# Mutational analysis of an antibody Fv against a TGS domain-containing protein

Target, a TGS domain-containing protein: MMEVWSVEEYVEVELPNGEVKRVSGELTAEGIKEIARNIGVKKFTVEMNGELLTPEDFPITSGRVIIKEYNEAK

Starting Fv, with heavy (HC) and light (LC) chains each numbered sequentially: VH: EVQLVESGGGLVQPDGSLRLSCAVSGYPISGNSRINWIRQTPGKGLEWVASVWQISGTHYNPSVKGRITISRDGSKNTFYLQMNSLRAEDTAVYYCAKLPGARAPRGLDVWGQGTLVTVSS VL: DIQLTQSPSSLSASVGDRVTITCRASKSVSFSGITTLNWYQQKPGRAPKLLIYAASNLQSGVPSRFSGSGSGTDFTLTISSLQPEDFATYYCQQRLNRPLTFGQGTKVEIK

All structures and binding outcomes were predicted computationally rather than measured.

## 1. LC R95P + R98Y

LC R95P + R98Y sharply lowered computed binding relative to the starting design, the first reference. Arg95 had formed a salt bridge with target Glu56, while Arg98 had hydrogen-bonded to the backbone of target Glu56 and Phe58. The mutant could not be placed reliably, perhaps because both positive charges were removed from an acidic patch.

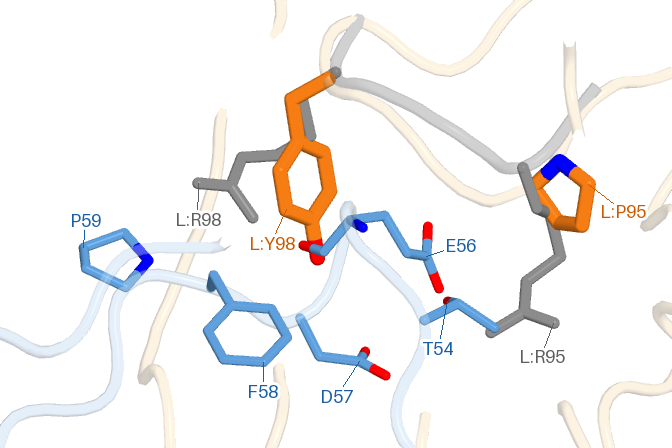
LC R95P + R98Y overlaid on the reference pose near target Glu56 and Phe58, with old side chains gray, new ones orange and target residues blue. Each close-up shows one of several predicted models, with close polar atoms joined by dashes; the discussion ignores those that don't recur across predictions.

## 2. LC I34M + R98Y

The LC I34M + R98Y mutant ranked far lower. Ile34 had packed against target Thr45 and Leu52, but the new contacts were uncertain. The recurrence of R98Y suggested that tyrosine replaced arginine's hydrogen bonds poorly, although it was never tested alone.

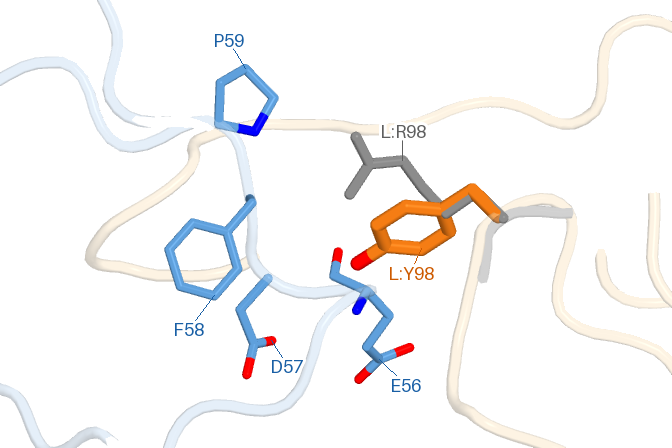
LC R98Y overlaid on the reference pose beside target Glu56 to Pro59.

## 3. HC S56H + LC R95V

HC S56H + LC R95V was predicted to diminish binding greatly. HC Ser56 had rested against target Asp57, and no dependable arrangement emerged for the mutant. Valine cannot form the salt bridge to target Glu56, a plausible cause, though the bulkier histidine may have contributed.

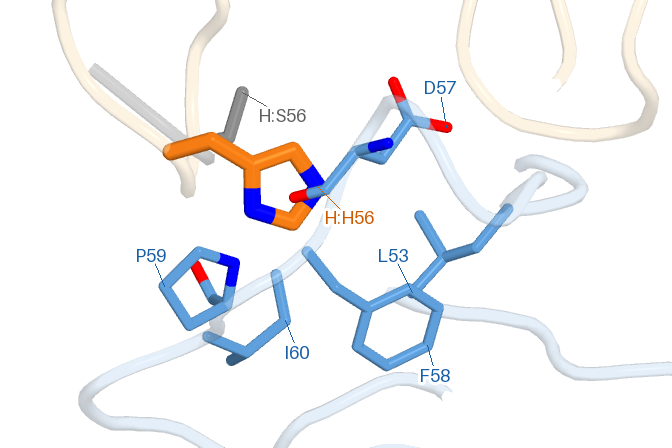
HC S56H superimposed on the reference pose near target Leu53 and Asp57.

## 4. LC F31I + L96N

Predicted binding was weaker with LC F31I + L96N. Phe31 had occupied a largely nonpolar patch formed by target Ala29, Lys33, Phe44 and Pro55, and Leu96 had also contacted that proline. The mutant's placement was uncertain, but both changes probably reduced hydrophobic burial.

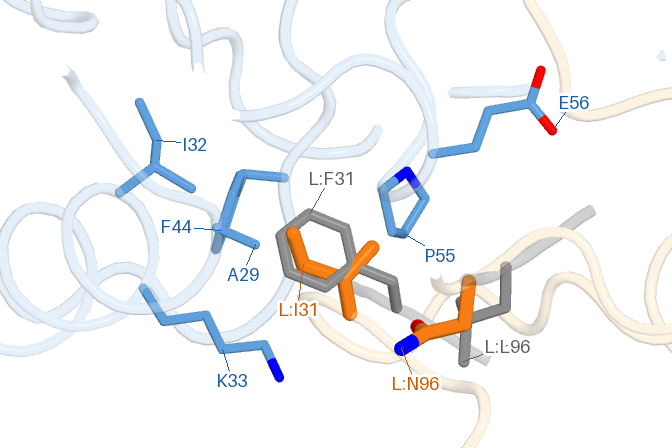
LC F31I + L96N with target Ala29, Lys33, Phe44 and Pro55.

## 5. LC G33I + L96Q

LC G33I + L96Q ranked higher and became the reference. Whereas Gly33 had made no consistent contact, Ile33 packed against target Lys43, Thr45 and Tyr70, and LC Phe31 additionally reached target Ile32 and Val46. Gln96 stayed against target Pro55 but lacked the backbone hydrogen bond to Glu56.

LC Ser32 also lost its backbone-to-backbone bond with target Phe44, and LC Ile34 left target Thr45. The added nonpolar packing may have outweighed these losses, although the mutations were not separated.

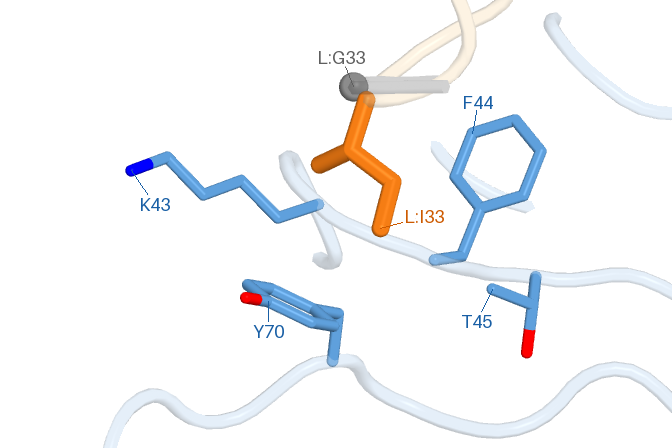
LC G33I with target Lys43, Phe44, Thr45 and Tyr70.

## 6. HC R103E + A104V

HC R103E + A104V left computed binding about the same and was not adopted. Arg103 had formed a salt bridge with target Glu47, whereas Glu103 only grazed target Gly50 and Leu52. Val104, like alanine, made little contact. Arg103 had also sat near target Lys68, so relief of repulsion may have offset the lost bridge.

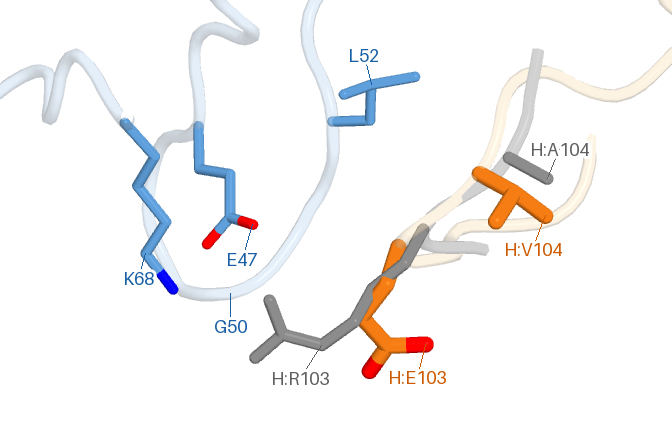
HC R103E + A104V with target Glu47, Gly50, Leu52 and Lys68.

## 7. LC F31L + R95G

LC F31L + R95G was computed to be highly unfavorable, and the complex was poorly defined. Leucine offered less surface to the nonpolar patch, while glycine removed the side chain that had bonded to target Thr54 and Glu56. Either loss could have been responsible.

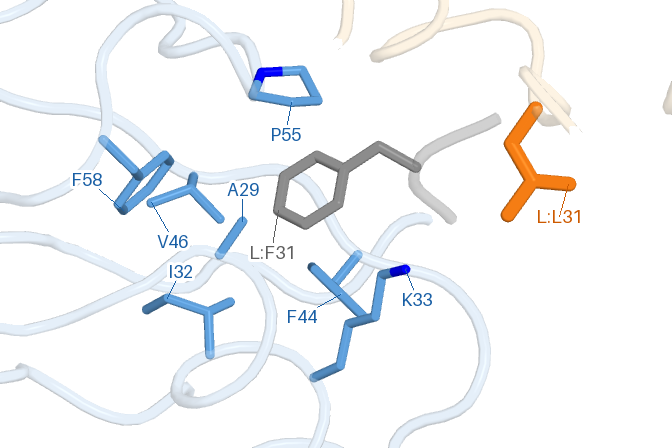
LC F31L overlaid on the reference pose among target Ala29, Ile32, Phe44 and Phe58.

## 8. HC W53D + P105S

The HC W53D + P105S mutant ranked about level with the reference, which was retained. Trp53 had packed against target Leu53 and Asp57, whereas Asp53 put a negative charge near target Glu56 and Asp57. Ser105 lost proline's marginal contacts. New interactions of HC Ile55 with target Asp57 and HC Ser56 with the target Glu56 backbone may have compensated, but the contacts did not fully explain this tolerance.

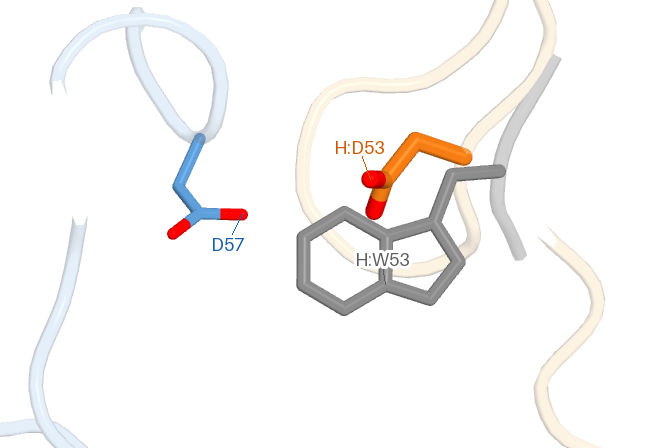
HC W53D beside target Asp57, with the reference binder overlaid on the mutant's pose.

## 9. LC S30T + F31P

Computed binding went down steeply with LC S30T + F31P, and no reliable binding geometry was found. Ser30 had only brushed target Lys33, making the loss of the extensively packed Phe31 ring the likelier cause. Proline may also have distorted the loop.

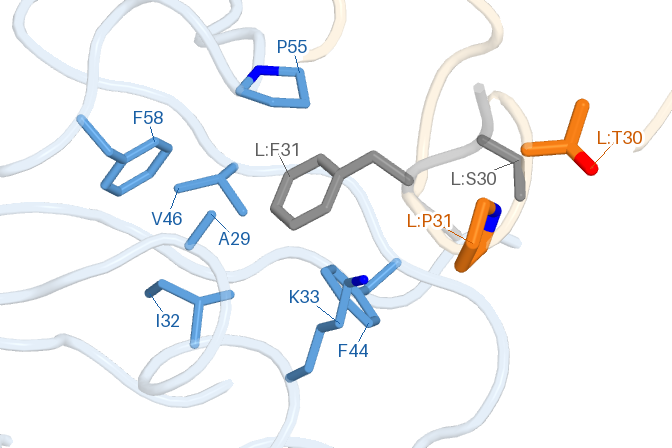
LC S30T + F31P superimposed on the reference pose near target Lys33, Phe44 and Pro55.

## 10. HC R103T + LC S32I

HC R103T + LC S32I was predicted to boost binding, and both mutations were carried forward. LC Ile32 gave up serine's hydrogen bond to the target Phe44 backbone but packed against both Phe44 and Lys33. HC Thr103 lost the salt bridge to target Glu47. Meanwhile, LC Gln96 regained the backbone bond to target Glu56, and LC Phe31 lost some packing.

Because mutant 6 had shed the same bridge without benefit, isoleucine's fit against an aromatic ring and lysine's aliphatic stem was a plausible, unproven source of the gain.

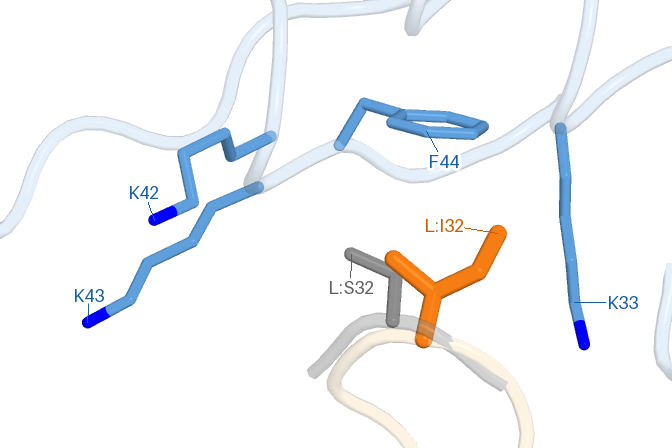
LC S32I with target Lys33, Lys42, Lys43 and Phe44.

## 11. LC T36R + Q96G

Predicted binding was much weaker for LC T36R + Q96G. Thr36 had packed against target Thr54 and Pro55, whereas Arg36 hydrogen-bonded to the target Leu53 backbone. Gly96 scarcely reached target Pro55 and lost the backbone bond to Glu56. HC Arg34 also switched a salt bridge from target Glu56 to Glu51, suggesting that the interface had shifted at the expense of its central contacts.

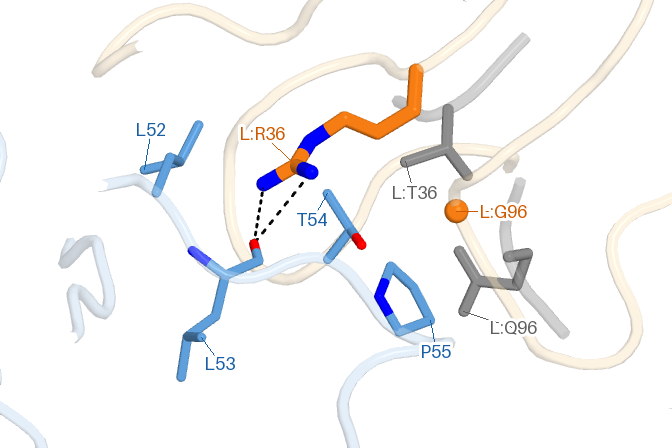
LC T36R + Q96G with target Leu52 to Pro55.

## 12. LC I32D + L100Y

LC I32D + L100Y ranked far below the reference, with no trustworthy placement. Aspartate introduced a charge where LC Ile32 had packed against target Lys33 and Phe44, probably at a desolvation cost despite the nearby lysines. Tyrosine may also have crowded target Glu56, which Leu100 had contacted.

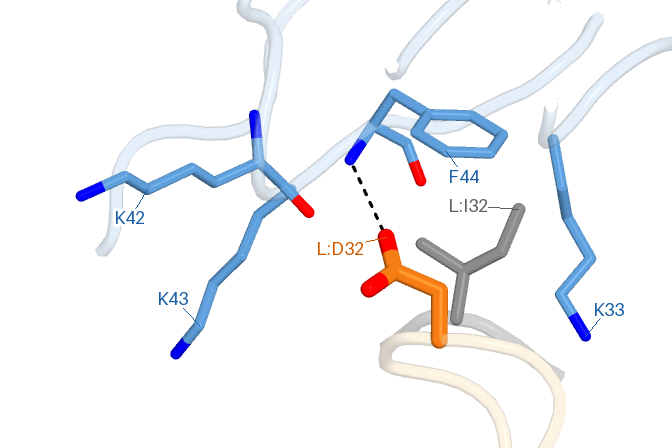
LC I32D with target Lys33, Lys42, Lys43 and Phe44.

## 13. HC G101K + LC F31W

Computed binding went up with HC G101K + LC F31W, which became the reference. LC Trp31 kept the contacts with target Ala29, Lys33, Pro55 and Phe58 and extended to Ile32 and Val46. HC Lys101 packed against target Glu51, which glycine had hardly reached, while LC Thr36 lost contact with target Pro55. Fuller coverage of the nonpolar patch and a positive charge near glutamate may both have helped.

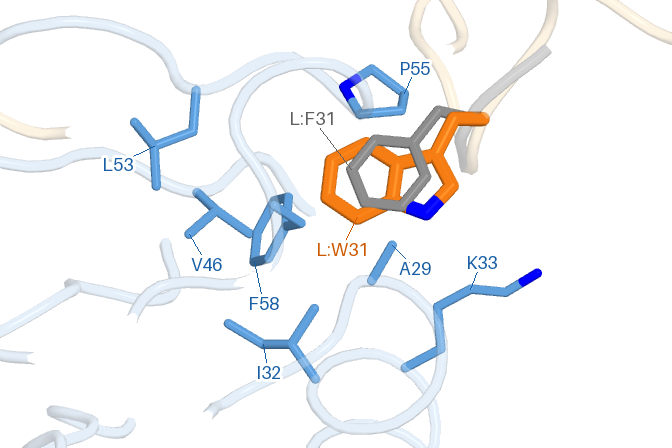
LC F31W among target Ala29, Ile32, Val46, Pro55 and Phe58.

## 14. HC S30D + R34K

HC S30D + R34K was computed to be unfavorable. Neither Ser30 nor Asp30 engaged the target consistently. Arg34 had formed salt bridges with target Glu56 and Asp57, but Lys34 merely brushed Asp57. Contacts of HC Asn32 with target Glu51 and LC Thr36 with target Thr54 also disappeared. Charge alone seemed insufficient without arginine's longer, forked side chain, although Asp30 could have added repulsion.

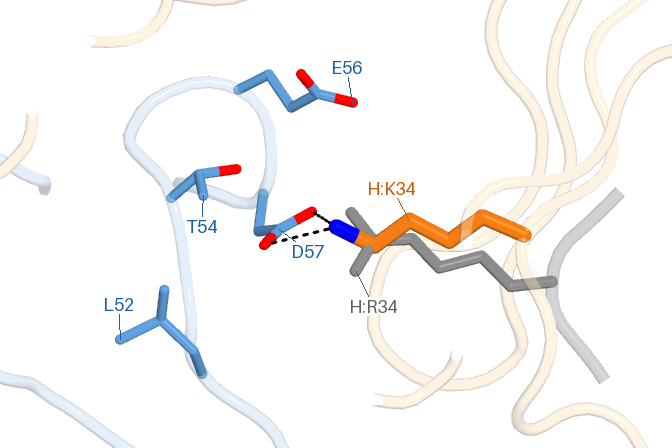
HC R34K with target Leu52, Thr54, Glu56 and Asp57.

## 15. HC G31S + LC N97S

Predicted binding was essentially unchanged by HC G31S + LC N97S, so the reference stood. HC position 31 still lacked a stable contact, and LC Ser97 gained only a faint one with target Glu56, consistent with peripheral roles. The hydrogen bond from HC Asn32 to target Glu51 was lost without evident cost.

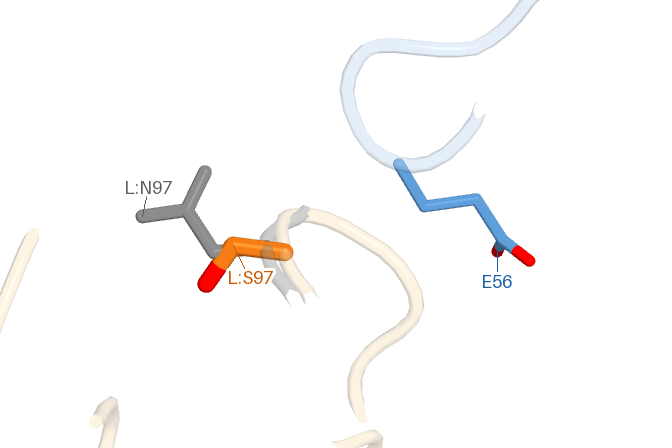
LC N97S beside target Glu56.

## 16. LC I32V + R95L

LC I32V + R95L was predicted to diminish binding severely. Val32 preserved packing against target Lys33 and Phe44 and added Lys43. Leu95, however, lost the hydrogen bond to target Thr54 and the salt bridge to Glu56, and HC Arg34 lost its own bridge to that glutamate. This pointed to R95L, in line with every other mutant lacking Arg95.

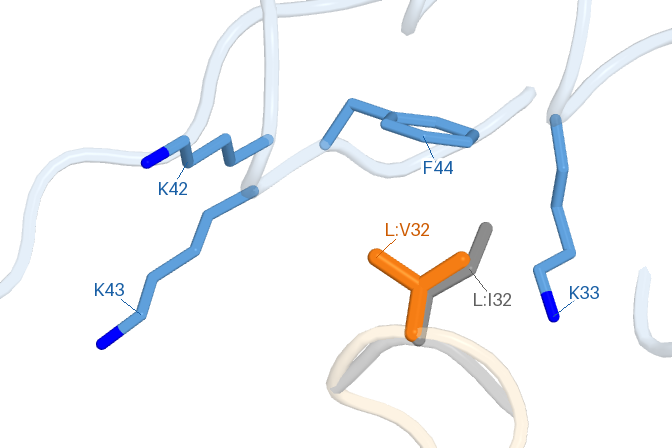
LC I32V with target Lys33, Lys43 and Phe44.

## Final design and target preferences

Mutant 13 was the best design, combining HC G101K + R103T with LC F31W + S32I + G33I + L96Q. It ranked far higher than the starting Fv, and its interface was predicted with moderate confidence.

Final sequence: VH: EVQLVESGGGLVQPDGSLRLSCAVSGYPISGNSRINWIRQTPGKGLEWVASVWQISGTHYNPSVKGRITISRDGSKNTFYLQMNSLRAEDTAVYYCAKLPKATAPRGLDVWGQGTLVTVSS VL: DIQLTQSPSSLSASVGDRVTITCRASKSVSWIIITTLNWYQQKPGRAPKLLIYAASNLQSGVPSRFSGSGSGTDFTLTISSLQPEDFATYYCQQRQNRPLTFGQGTKVEIK

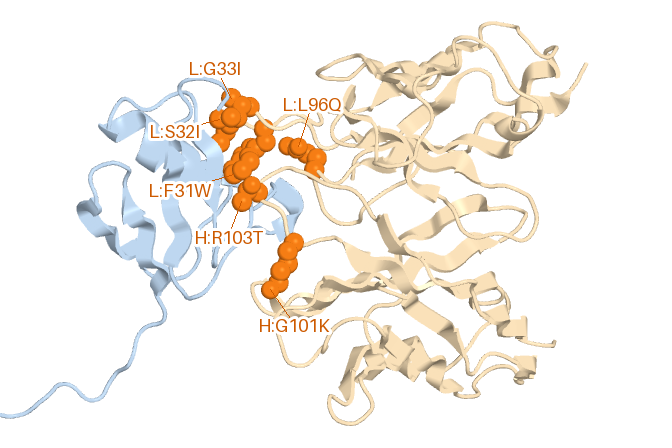
The final complex, with the target pale blue, the binder pale orange and side chains differing from the start as orange spheres.

The predictions favored arginines around target Glu56 and Asp57: LC Arg95 and HC Arg34 for salt bridges, and LC Arg98 for hydrogen bonds to the backbone. They also favored a hydrophobic CDR-L1, with a large aromatic residue at LC 31 covering the patch around target Ala29, Val46 and Phe58, and branched aliphatic residues at LC 32 and 33 near target Phe44. LC Thr36 and Gln96 supported the interface at target Thr54 and Pro55, and HC Lys101 met target Glu51. HC positions 53 and 103 to 105 tolerated the substitutions tried.

Because mutations were always paired, these preferences remained inferences. The predictions argued against replacing the arginines around target Glu56, shrinking the LC 31 side chain, placing an acid at LC 32, or adding bulk at LC 36 or 100.